The target is ubiquitin-related modifier 1 homolog, a small ubiquitin-like protein from Caenorhabditis elegans.

Target sequence: MSTIPVTIDFSGGAEFLVKAKAQKVQIPADSTLRDVLKFVRDNLVTDVHRINMLLNDDASEVAHGVITLINDTDTGLLLEYDTVIEAGDTITFVSTLHGG

Starting minibinder, 93 residues: SERYSFEVRDAVRKILNLASRFLQAVREGERLYANARLFVLKRSLRENAEKFAGEDPEVARILSDFLRVLESFSEDMVGEVEDFMRELEEILA

The site combines hydrophobic strand residues of the target (I67, L69, V94) with loops carrying H64, G65, N71 to D74, T96 and H98, and a helix carrying L77. The binder meets it with its first two helices. All structures and outcomes here are computed, so experiments might tell a different story. Each candidate is made from, and compared with, the best design so far: the incumbent.

## Candidate 1

Do K14→R and R37→M make a better or a worse binder?

Prediction: A far worse binder.

In the incumbent, binder K14 hydrogen-bonds to the target's N71 backbone, while binder R37 rests on target I67 and forms a salt bridge with D74. The candidate cannot be placed reliably on the target, and neither substitution can be blamed alone.

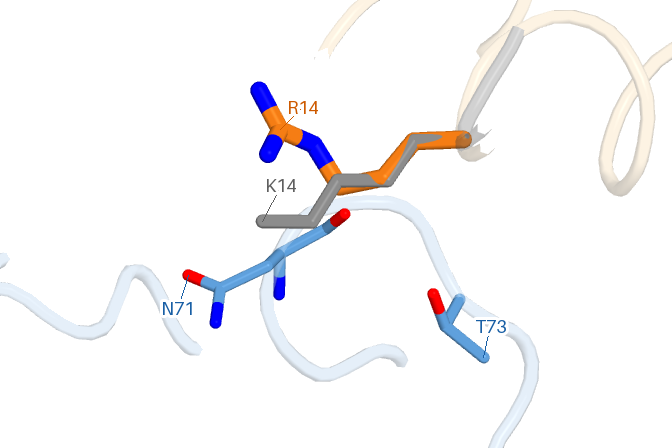
K14→R near target N71 and T73, with the old binder overlaid on the new pose, the old side chain gray, the new orange and target residues blue. Only one of the repeated predictions is pictured each time, with dashes for its possible hydrogen bonds; the text goes by what most predictions agree on, which may be fewer bonds.

## Candidate 2

Does binding get worse or better with Y33→L and V40→F?

Prediction: Far worse, most likely.

On helix 2, binder Y33 covers target H64, G65 and I67, and binder V40 meets target L69 and V94. No dependable pose remains after the substitutions. Leucine may cover too little, or phenylalanine may crowd the strands.

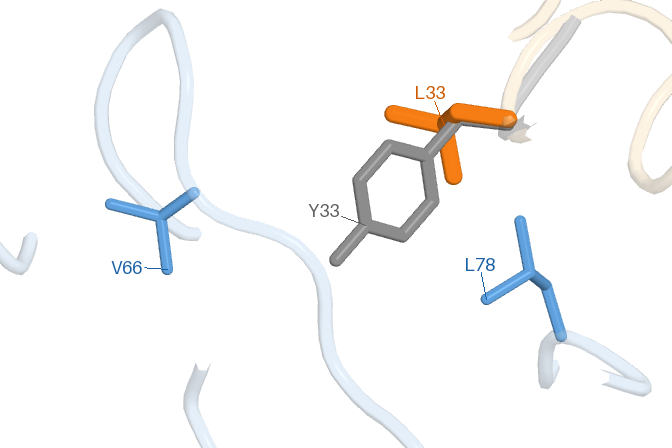
Y33→L near target V66 and L78, with the old binder overlaid on the new pose.

## Candidate 3

True or false: the variant with N17→Q, Q24→E and I91→V binds less tightly than the incumbent.

Prediction: False; it binds more tightly, and all three substitutions carry forward.

Binder residue 17, on helix 1, touches target L77 before and after, while positions 24 and 91 make no lasting contact. Binder R43 gains a salt bridge to target D9, though contacts with target H64 and T96 are lost. No single substitution clearly explains the gain.

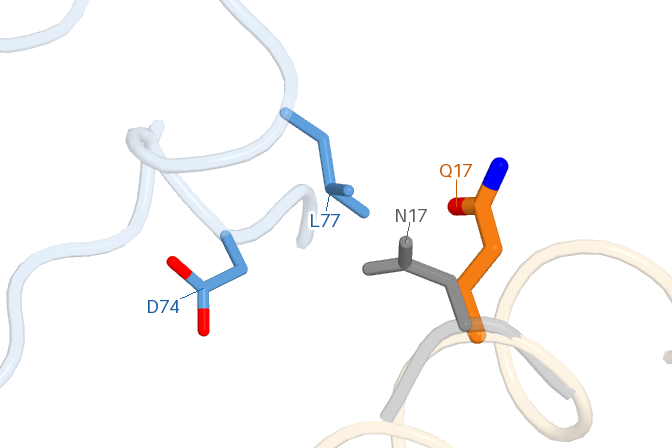
N17→Q beside target D74 and L77.

## Candidate 4

Does the reversal E24→Q make a better or a worse binder?

Prediction: Neither; it stays comparable.

Neither side chain engages the target steadily, which suggests that the previous gain comes from binder position 17, 91 or both. The incumbent keeps E24.

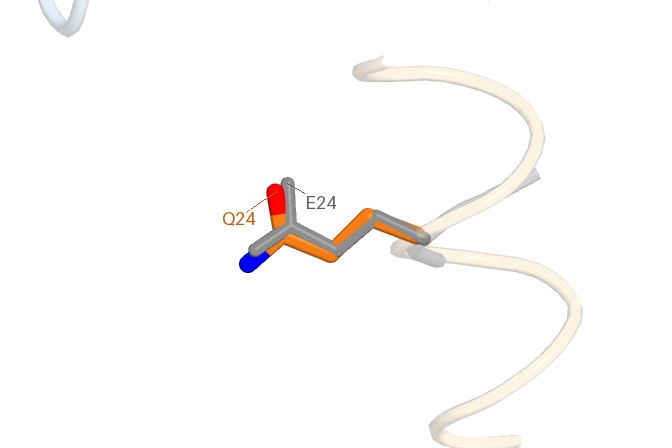
E24→Q, with no target residue near enough to draw.

## Candidate 5

Is binding worse or better with R21→K and E30→N?

Prediction: Worse, most likely.

Binder R21 forms a salt bridge with target D74 that lysine fails to keep, perhaps because it lacks arginine's reach and broad charged tip. Binder N30, in a loop, gains a hydrogen bond to target H64, but bonds to the target backbone at N71 and G65 disappear.

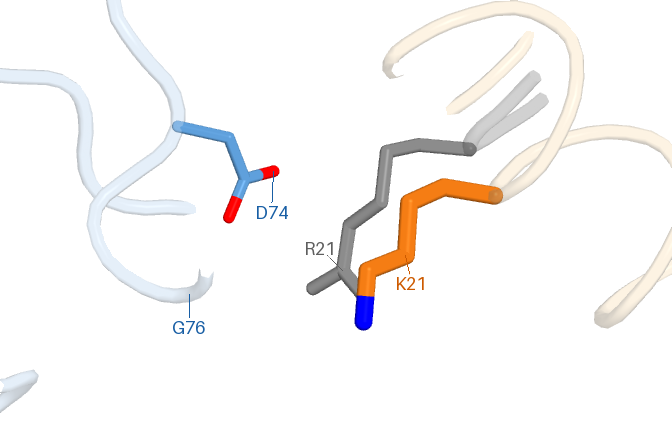
R21→K beside target D74 and G76.

## Candidate 6

True or false: K14→H, N35→Y and V40→T together weaken binding.

Prediction: True, and by a wide margin.

The original residues contact the target at the N71 backbone, at T96, and at L69 and V94, respectively. The candidate has no trustworthy pose to inspect. Polar threonine may suit the hydrophobic strands poorly, but any of the three could be responsible.

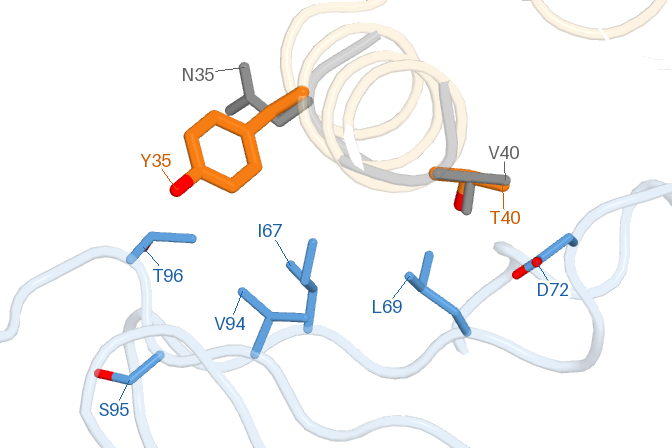
N35→Y and V40→T near target I67, L69, V94 and T96, with the old binder overlaid on the new pose.

## Candidate 7

Would you expect a better or a worse binder from R37→Y?

Prediction: A slightly better binder, which becomes the incumbent.

By this stage, binder R37 only lies against target I67. Tyrosine keeps that contact and also touches and hydrogen-bonds to target D74, while binder K14 gains contact with target D72. A ring tipped with a hydroxyl plausibly suits this border between hydrophobic and charged surface.

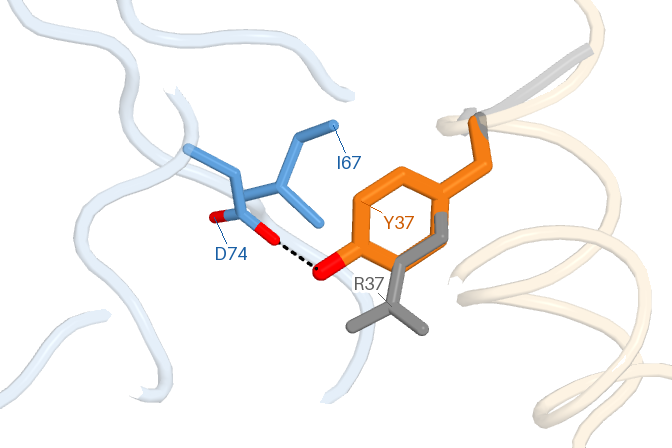
R37→Y beside target I67 and D74.

## Candidate 8

Which way does binding move with L32→D and A36→Q?

Prediction: It most likely gets far worse.

Binder A36 sits against target I67. Glutamine there also reaches target V94, S95 and T96, and hydrogen-bonds to T96 and the G65 backbone. Binder residue 32 largely loses its contact with target G65. More contacts need not mean a better fit: glutamine may be too bulky or polar for this spot.

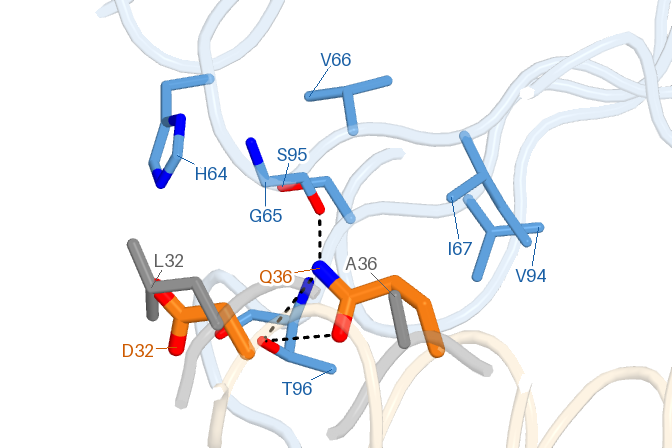
A36→Q and L32→D near target G65, I67, V94 and T96.

## Candidate 9

True or false: pairing L32→D with N35→D loosens binding.

Prediction: False; binding tightens, and both substitutions are kept.

Binder residue 32 moves from target G65 to H64 and H98, and binder residue 35 trades contact with target T96 for a hydrogen bond to H98. Carboxylates may complement these histidines, though neither substitution is tested alone. The result also points to A36→Q as the likelier problem in the previous candidate.

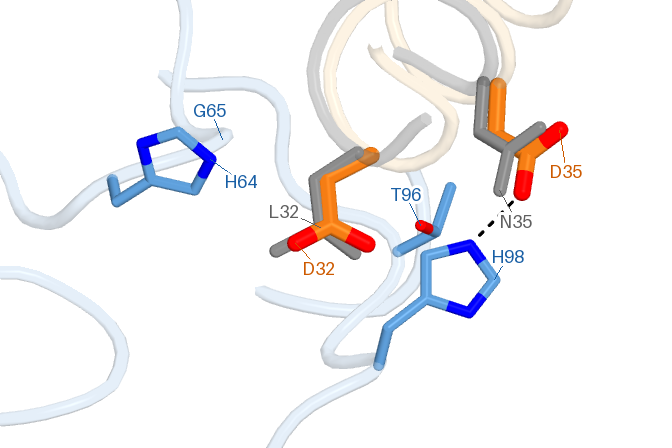
L32→D and N35→D near target H64, G65, T96 and H98.

## Candidate 10

Do Q17→H and Y37→R give a better or a worse binder?

Prediction: A worse binder.

Binder H17 keeps contact with target L77 and adds a hydrogen bond to D74. However, target D74 loses both its bond to the tyrosine and its salt bridge to binder R21, and binder K14 switches from target N71 to T73. These losses may outweigh the new bonds.

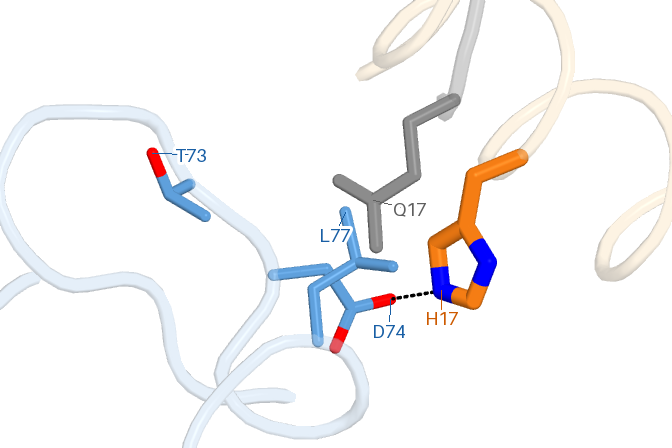
Q17→H beside target T73, D74 and L77.

## Candidate 11

Does binding get worse or better with Y37→M and R43→H?

Prediction: Much worse, most likely.

Methionine still touches target I67 but has no hydroxyl to offer D74. Binder H43 gives up arginine's salt bridge to target D9 and hydrogen bond to S11. Losing polar links at two places on helix 2 probably explains the drop.

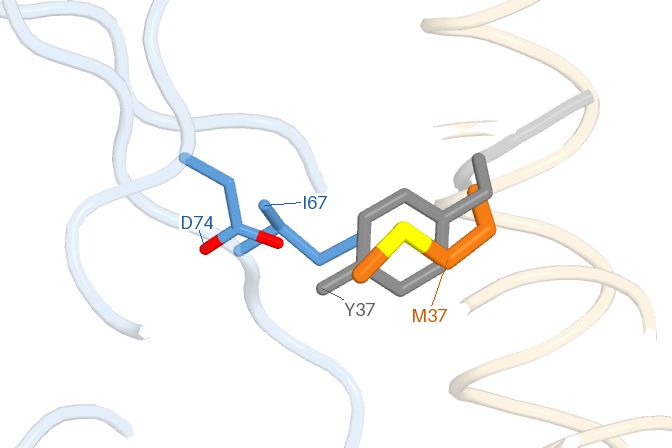
Y37→M beside target I67 and D74.

## Candidate 12

True or false: the variant with Q17→Y, Y33→Q and D35→Q binds less tightly than the incumbent.

Prediction: False; binding is roughly equal, and the incumbent stays.

Binder Y17 extends beyond target L77 to D74 and G76, whereas binder Q33 retains only target G65. Binder Q35 hydrogen-bonds to target T96 instead of H98. The gains may offset the losses, which include the salt bridge from binder R21.

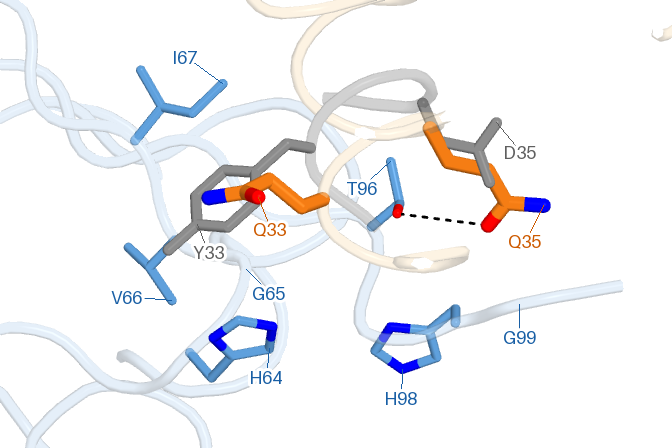
Y33→Q and D35→Q near target H64, G65, I67, T96 and H98.

## Candidate 13

Is the binder better or worse with R21→N and Y33→Q?

Prediction: A worse binder.

Binder N21 replaces the salt bridge to target D74 with a hydrogen bond. Binder Q33 merely grazes target G65 and I67, losing tyrosine's packing and backbone bond. This time there is no tyrosine at binder position 17 that might compensate.

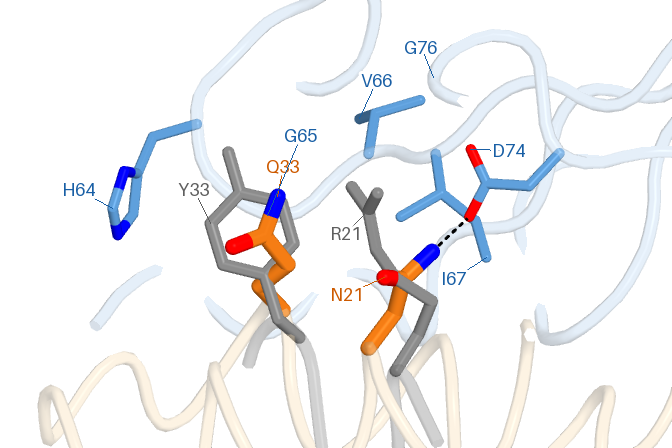
Y33→Q and R21→N near target H64, G65, I67 and D74.

## Candidate 14

What about Q17→R: worse binding or better?

Prediction: Worse, most likely.

Glutamine rests on target L77, while arginine leaves it and only brushes T73 and D74. Binder K14 also loses contact with target D72. Another positive charge between binder K14 and R21 may be hard to accommodate, even opposite an acidic loop.

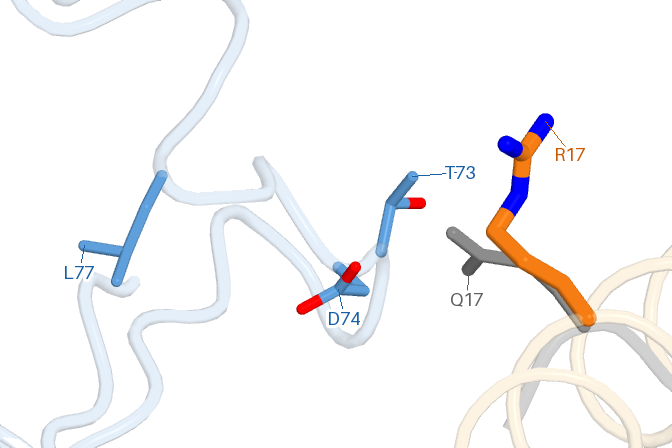
Q17→R beside target T73, D74 and L77.

## Candidate 15

True or false: D35→A, S64→A and F84→Y together weaken binding.

Prediction: False; binding is about the same, and the incumbent stays.

Binder positions 64 and 84, on helices 3 and 4, have no steady hold on the target before or after. Binder A35 loses the hydrogen bond to target H98, so that bond seems dispensable, or is offset by new packing on target T96 and V94.

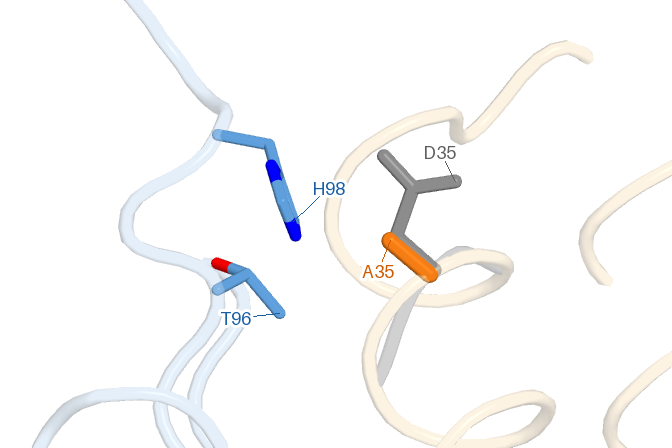
D35→A beside target T96 and H98.

## Candidate 16

Does K14→H alone make a better or a worse binder?

Prediction: A far worse binder.

Lysine on helix 1 hydrogen-bonds to the target's N71 backbone and lies against D72. Histidine does neither and scarcely reaches target T73, probably because it is shorter and mostly uncharged. This substitution could by itself account for the drop in candidate 6.

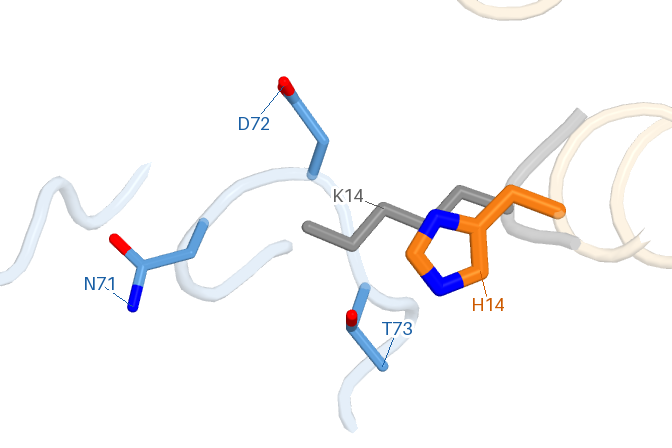
K14→H beside target N71, D72 and T73.

## Candidate 17

Does binding get worse or better with E2→S and S44→L?

Prediction: Better, most likely, and both substitutions are kept.

Binder position 2 makes no stable contact either way. On helix 2, binder L44 reaches target D72, which serine does not, and binder R43 gains a salt bridge to that aspartate while losing its bond to target S11. Leucine may extend the interface and steer the arginine, though its effect is not isolated.

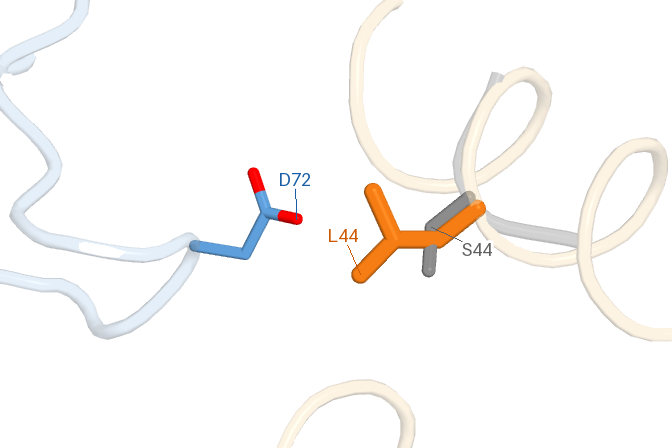
S44→L beside target D72.

## What this target wants

Candidate 17 is the best design overall, predicted to bind far better than the start. It carries E2→S, N17→Q, Q24→E, L32→D, N35→D, R37→Y, S44→L and I91→V.

Final sequence: SSRYSFEVRDAVRKILQLASRFLEAVREGERDYADAYLFVLKRLLRENAEKFAGEDPEVARILSDFLRVLESFSEDMVGEVEDFMRELEEVLA

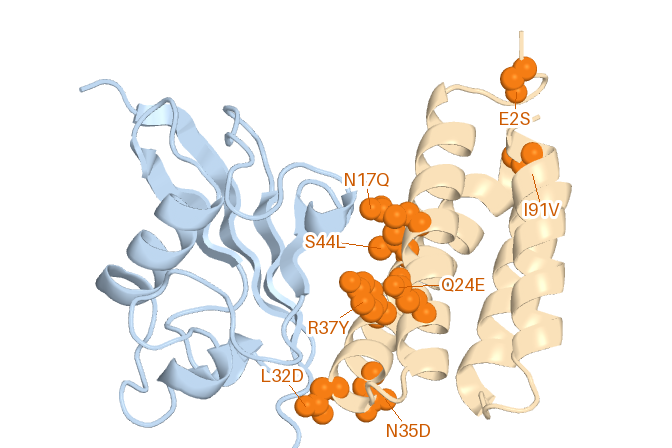
The whole final complex, with the target pale blue, the binder pale orange and side chains that differ from the start as orange spheres.

Along the target's N71 to D74 loop, the predictions favor a binder with lysine at 14, the clearest single requirement, and arginine at 21. Tyrosine at 37 offers a slight advantage over arginine. Glutamine at 17, arginine at 43 and leucine at 44 complete this side, on evidence mostly from combined substitutions.

Over the target's strands and the neighboring H64 loop, they favor keeping binder Y33, small A36 and compact, hydrophobic V40. Near target H98, they favor aspartates at binder positions 32 and 35, although 35 appears tolerant.

The predictions argue against histidine at binder position 14 and arginine at 17. Less directly, they warn against bulky or polar residues at 36 and 40, and against giving up bonds to target D74 without compensation.